Scientist: The target is a MerR family transcriptional regulator from Alphaproteobacteria, possibly a single domain of it.

Target sequence: MDFSIGELARQTGVKVPTIRYYEQIKLLPLPLRTAGQQRRYDAGYVSRLNFIRHARELGFTVEAIRELLAMSARPEYPCKEVDEIAQRHIADIDRRIEHLEILRSELQRAVTACRQENISDCQVLGTLSVPGHDHGKFP

Starting minibinder sequence: GEEEEEELEDRQMEAINEESEEIEKLFREGKLTRAEAFALARRRARENGFTRKSREIFIRIIEDFLEEEEAEAEEQ

A model of the two together, with the target as the first chain:
């Protein structure tokens, strides 16, 4: 069964302009069109969009996703090369996890130390305002 | 380098999506002609500082939307 772009958006949770964006950058292939020039999408597009959405949620860049999709389309592609790409992205994910853990700890500390001051003096908001959490507003 | 430009364009994707939704809404509400939608799109691309690649993608998204709206209206 095929779908309109709106139905594809609803099924995948990806906004229509984002689907068009992926088509323009060739992350998603251009679909067949009806005689009335309407895009028609099949279940393969749903699977591909879900893959793209999940990979973006995990922090993969568009270029990394392009590499992974290109490799999955060639079953003879060496597993070693796929592993190397995945290892780079695992390292990026580990860095993101580390930074989020640091942020979580700082917010937890700020919440624990909150003195019920107004929003402009709140340590929680101060933490979110300082990129990378240097020595600016917090001890 | 090429990696820094790609990261900028990746970040500009969110702005493209937001601006596209606004223009589509205004067009469906009858507040923009086709020409006005393109003029607004070009202005918003400049205000957002879109790279040439991001701007081209944005304009094509608007063009696709307008073509589909015109086809749908003629079927009604």

Colleague: All the structures and binding outcomes here come from computer models of the complex, not from measurements.

Scientist: What does E21V+E24D+E68M do to the starting binder?

Colleague: It is predicted to weaken binding drastically. In the starting template, binder E21 in helix 1 forms a salt bridge with target K15, and E68 in helix 3 pairs with target R20 and R39, while binder E24 only grazes the target. The candidate has no reliable pose, so its contacts can't be read. Replacing those charge partners with hydrophobic side chains is a plausible cause, but no single mutation can be blamed.

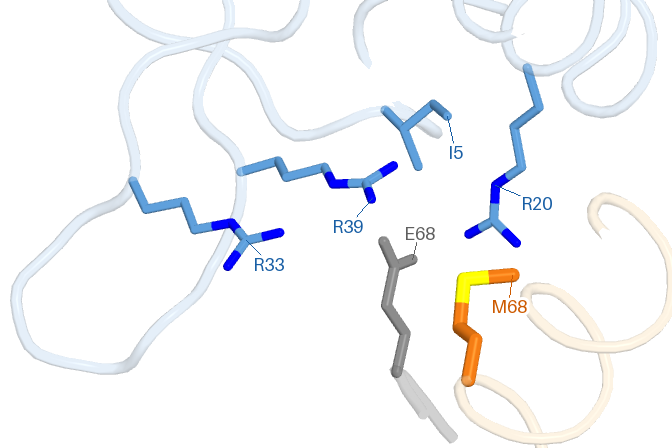
E68M near target R20, R33 and R39, with the old side chain in gray, the new one in orange and target residues in blue. Each close-up shows one of several predicted models, with close polar atoms joined by dashes; a bond that most other predictions lack is treated as absent in the text.

Scientist: What about E6K+D10M?

Colleague: Predicted binding is essentially unchanged. Binder E6, in a loop, lies against the like-charged target E63, whereas K6 makes no lasting contact. In helix 1, M10 trades the aspartate's salt bridge with target R56 for packing on that residue, and binder E68 gains a salt bridge with target R33. The gains and losses may cancel. The starting design remains the template.

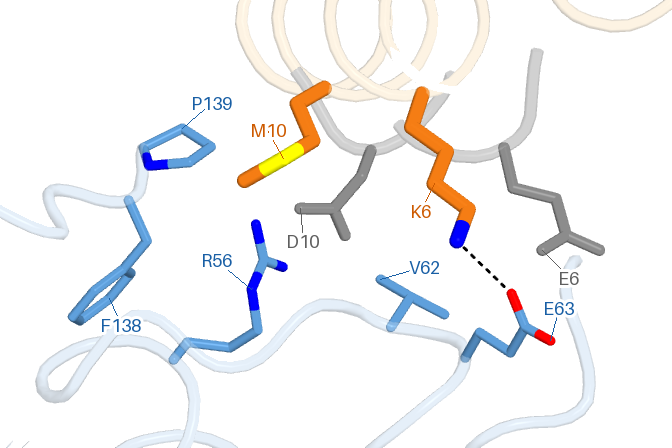
D10M and E6K with target R56, V62 and E63.

Scientist: And M13Q, in helix 1?

Colleague: It too is predicted to leave binding about the same. Binder M13 packs against target Y21. Glutamine keeps that contact and adds hydrogen bonds to target Y22 and R56, but these may only repay the cost of taking a polar group out of water. It isn't carried forward.

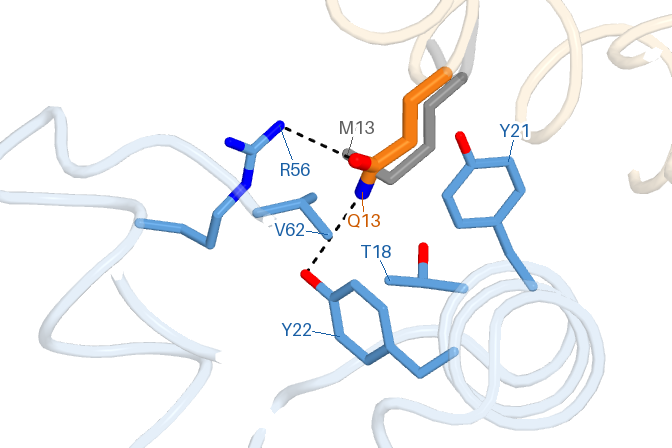
M13Q with target T18, Y21, Y22 and R56.

Scientist: How does E9T fare?

Colleague: It is predicted to improve binding. Binder E9, in the loop, only brushes target Y21, and T9 has no persistent contact, so the effect looks indirect. Binder E7 gains a salt bridge with target R56, packs on V62 and hydrogen-bonds to its backbone. Binder E6 leaves the like-charged target E63, though binder I16 also loses its packing on Y21. The loop seems to settle into a better arrangement, and this candidate becomes the template.

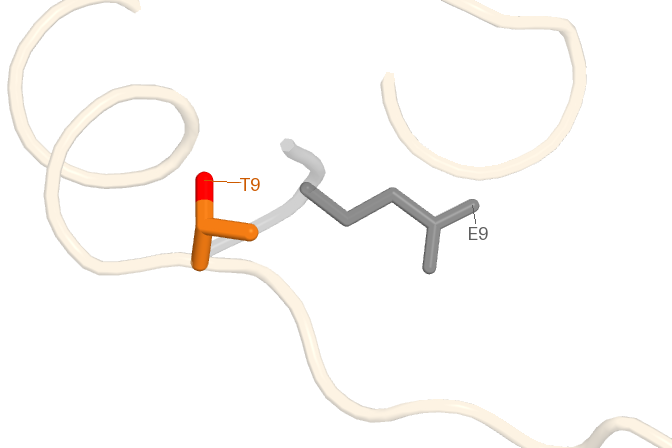
E9T, with the old binder overlaid on the new pose and no target residue near enough to draw.

Scientist: What happens with M13F+E75D?

Colleague: The pair is predicted to destabilize the complex severely. F13 keeps the methionine's packing on target T18 and Y21 and also reaches Y22. In helix 3, binder E75 barely meets target G36, while D75 hydrogen-bonds to Q38. However, binder N17 loses its packing on target P17 and its hydrogen bond to the T18 backbone. The rigid ring may nudge helix 1 out of place, although its effect can't be separated from that of D75.

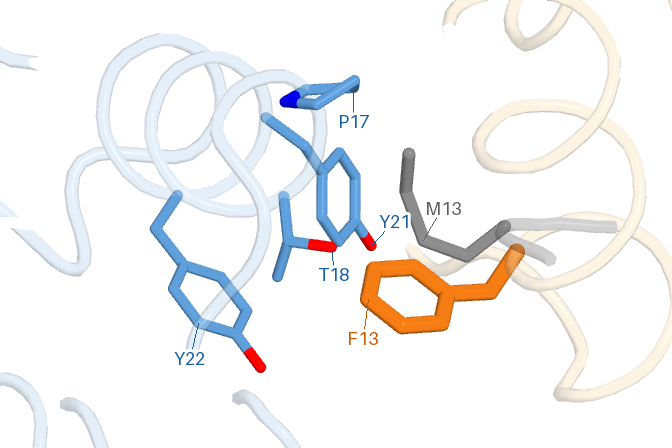
M13F with target P17, T18, Y21 and Y22.

Scientist: And R60I+A71H, both in helix 3?

Colleague: That candidate is predicted to bind more weakly than the template. Binder position 60 packs on target Q24 with either side chain, and position 71 likewise stays against target Q37. The contacts don't explain the drop.

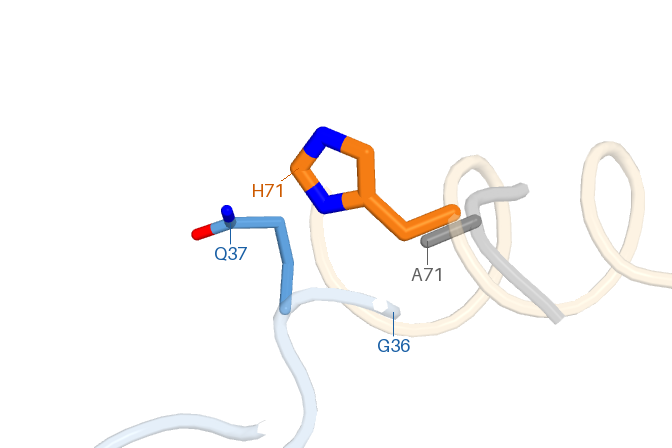
A71H beside target G36 and Q37.

Scientist: What comes of I61V+E72V?

Colleague: Predicted binding is weaker. Binder V61 packs on target P17 and R20 just as the isoleucine does, and position 72 only skims target Q38 either way. Valine may fill the space at 61 less well, and it favors helices less than either residue it replaces, but the contacts single out no cause.

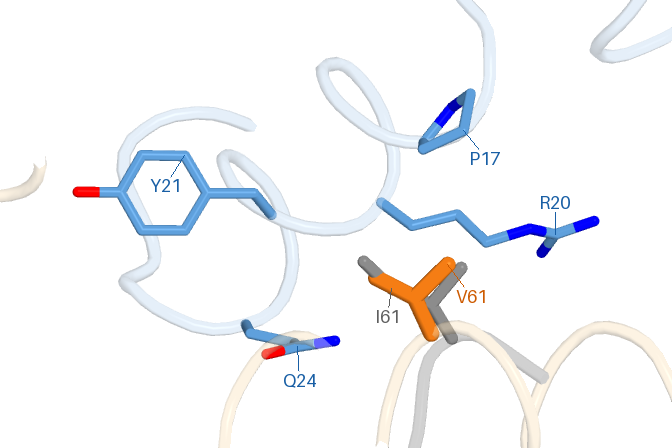
I61V with target P17, R20, Y21 and Q24.

Scientist: How about E24K+D64A+E75Q?

Colleague: These are predicted to impair binding greatly. Binder D64 in helix 3 forms a salt bridge with target R39, whereas A64 merely grazes R20. Binder 24 shifts its faint contact from target P17 to V16, and Q75 has no steady partner. The salt bridges from binder E21 to target K15 and from E68 to R39 also go, as does binder N17's hydrogen bond to the T18 backbone. Removing acids and adding a lysine probably suits this basic surface poorly.

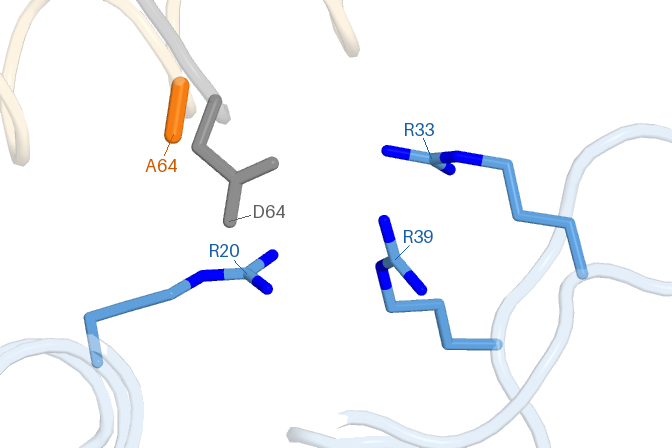
D64A with target R20, R33 and R39.

Scientist: What does E24R+E75S do?

Colleague: It is predicted to weaken binding. Both binder glutamates hardly touch the target, and neither replacement holds a contact. Yet binder E21, E68 and N17 lose the same interactions as in the previous candidate, even with D64 present. Both candidates put a positive charge at 24 and remove the acid at 75, so charge at the rim may matter without direct contact.

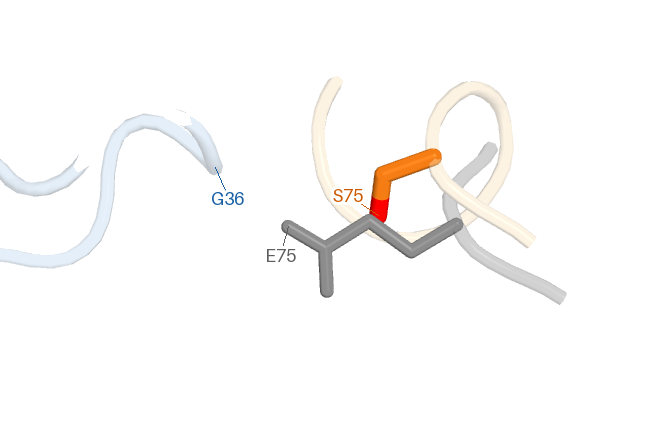
E75S near target G36.

Scientist: And E7R?

Colleague: It is predicted to destabilize the complex. Binder E7 pairs with target R56, packs on T61 and V62, and hydrogen-bonds to the V62 backbone. Arginine gives all that up for a salt bridge with target E63, and binder N17 loses its hydrogen bond to the T18 backbone. The new charge pair seems a poor substitute for a side chain seated snugly against the target. The template still carries only E9T.

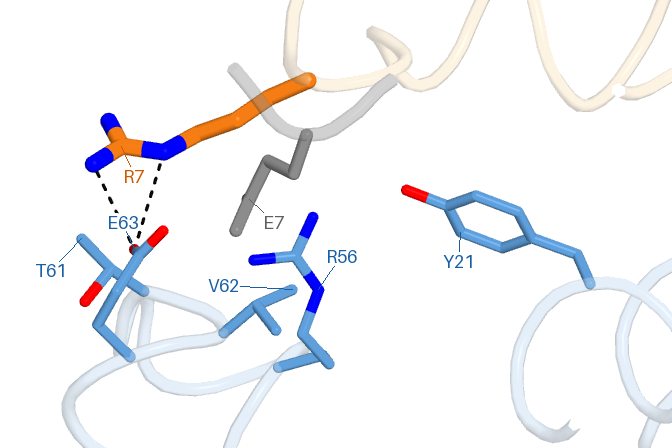
E7R with target R56, T61, V62 and E63.

Scientist: What is the outcome for E68D+A71L?

Colleague: Predicted binding is stronger. The shorter binder D68 keeps the salt bridge with target R20 but loses the one with R39, against which binder D64 now packs. L71 rests on target Q37, as the alanine does, and adds a backbone hydrogen bond with Q38. Leucine may offer that target loop more nonpolar surface, but size alone is unlikely to be the answer, given the histidine candidate. Neither mutation appears alone, and both join the template.

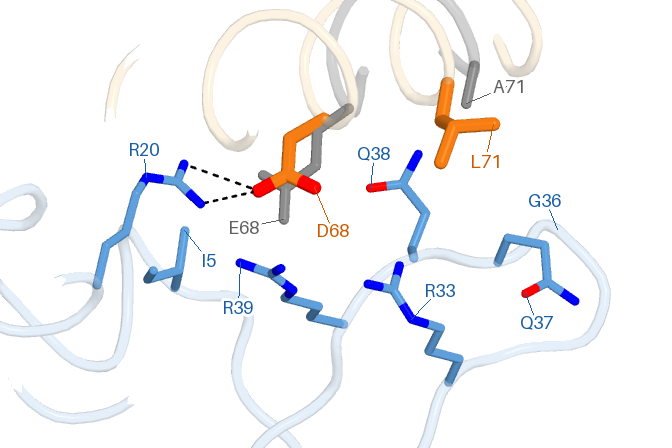
E68D and A71L with target R20, R33, Q37, Q38 and R39.

Scientist: What about S20M, in helix 1?

Colleague: It is predicted to make little difference to binding. Serine and methionine both pack on target P17. Binder E67 gains a salt bridge with target R33, but binder D64 comes near the like-charged target E23. Binder N17 also loses its hydrogen bond to the T18 backbone, and E21 its salt bridge with target K15, so those losses aren't always decisive. The template keeps serine.

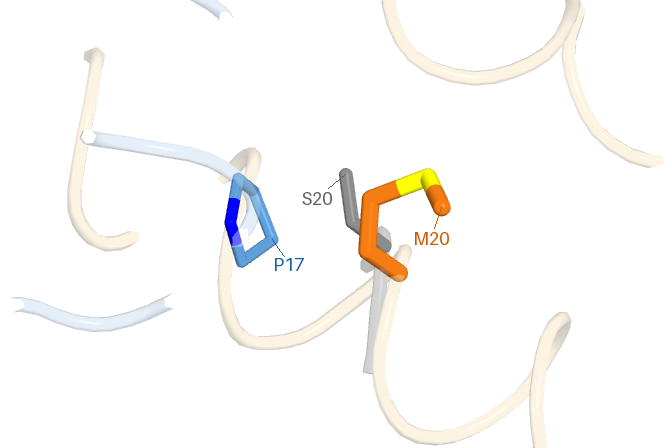
S20M against target P17.

Scientist: And N17P+I61F?

Colleague: This candidate is predicted to bind far more weakly. In the template, binder N17 packs on target K15 and P17 and hydrogen-bonds to both the side chain and backbone of T18. Binder I61 packs on target P17 and R20. With the mutations, no dependable pose emerges. Proline can't replace the asparagine's hydrogen bonds and tends to kink a helix, while phenylalanine may be too bulky at 61. Either could be responsible.

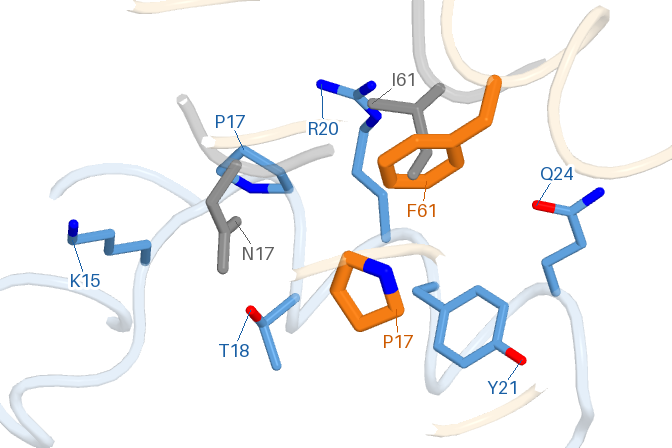
I61F and N17P with target K15, P17, T18, R20, Y21 and Q24.

Scientist: How does N17D+I57V compare with the template?

Colleague: Predicted binding stays about level. Binder D17 keeps the hydrogen bonds to target T18 and the packing on K15, though not on P17. In helix 3, V57 preserves the isoleucine's packing on target Y21 and its backbone hydrogen bond with Q24. Binder D64 and E75 lose some packing, at no evident cost. Aspartate is shaped like asparagine and also accepts hydrogen bonds, which probably explains the tolerance. The template stays as it is.

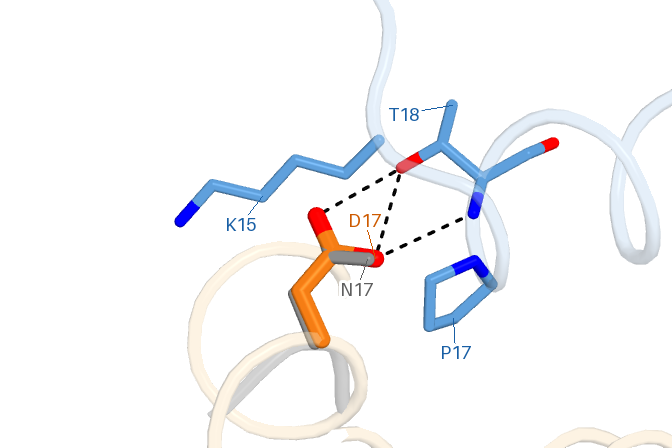
N17D with target K15, P17 and T18.

Scientist: What does E6M do?

Colleague: No real change in binding is predicted. Binder position 6 now hydrogen-bonds to target Y21 through the backbone, which methionine does just as glutamate does. Binder E72 picks up packing on target Q38. The side chain at 6 appears to matter little, and the mutation isn't kept.

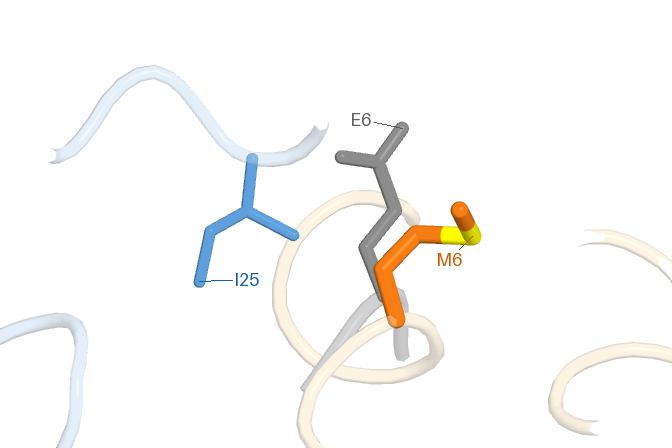
E6M near target I25.

Scientist: And D10L+I57V+E75A?

Colleague: Together they are predicted to strengthen binding. Binder L10 packs on target R56 in place of the aspartate's salt bridge. V57 stays on target Y21 but lacks the backbone hydrogen bond with Q24, and position 75 moves from target Q38 to pack on G36 and Q37. Elsewhere, binder L8 gains a backbone hydrogen bond with R56, E7 packs on target T61, and D68 gains a salt bridge with target R33. E7 loses its salt bridge with R56, and D64 its packing on target R20 and R39.

Leucine may suit the arginine's nonpolar stretch, and a small alanine may let helix 3 approach the target loop. Still, the earlier candidates with D10M or I57V show no predicted gain, and no mutation here is isolated. All three enter the template.

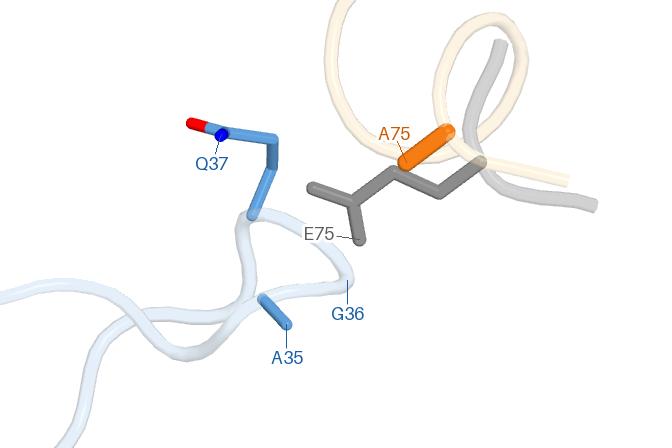
E75A with target A35, G36 and Q37, the old binder overlaid on the new pose.

Scientist: Which design comes out best overall?

Colleague: That one, carrying E9T+D10L+I57V+E68D+A71L+E75A. It is predicted to bind far more tightly than the starting design, and its interface is modeled with confidence.

Final sequence: GEEEEEELTLRQMEAINEESEEIEKLFREGKLTRAEAFALARRRARENGFTRKSREVFIRIIEDFLEDEELEAEAQ

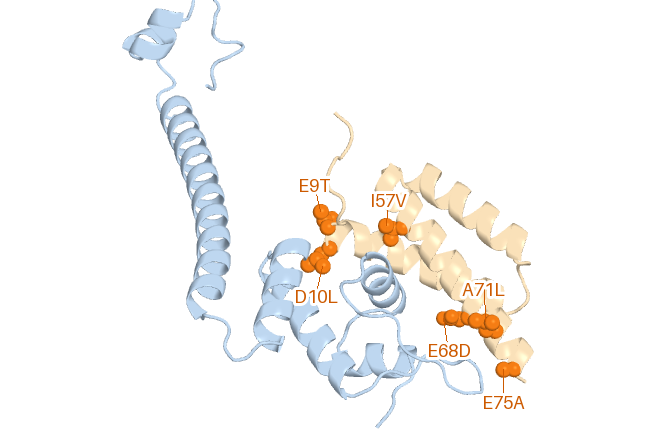
The whole final complex, with the target in pale blue, the binder in pale orange and side chains that differ from the start as orange spheres.

Scientist: So what does this target want from a binder?

Colleague: The predictions favor acids facing its basic patches, with modestly sized nonpolar residues between them. Binder D68 pairs with target R20, R33 and R39 in the final model, and binder E21 with K15. Position 17 suits asparagine or aspartate for hydrogen bonding to target T18. In the binder's loop, the predictions favor glutamate at 7, against target T61 and V62, and threonine over glutamate at 9.

For packing, they favor methionine or glutamine at binder 13 and isoleucine or valine at 57, both on target Y21, and isoleucine at 61, on target P17 and R20. Binder L10 on target R56, and L71 and A75 along the target's G36 to Q37 stretch, are favored too, though only as parts of combinations. Binder positions 6 and 20 look tolerant.

The clearest thing to avoid is arginine at binder 7. With less certainty, since these come in combinations, the predictions disfavor positive charge at 24, proline at 17, phenylalanine at 13 or 61, and removing the acids at 21, 64 or 68.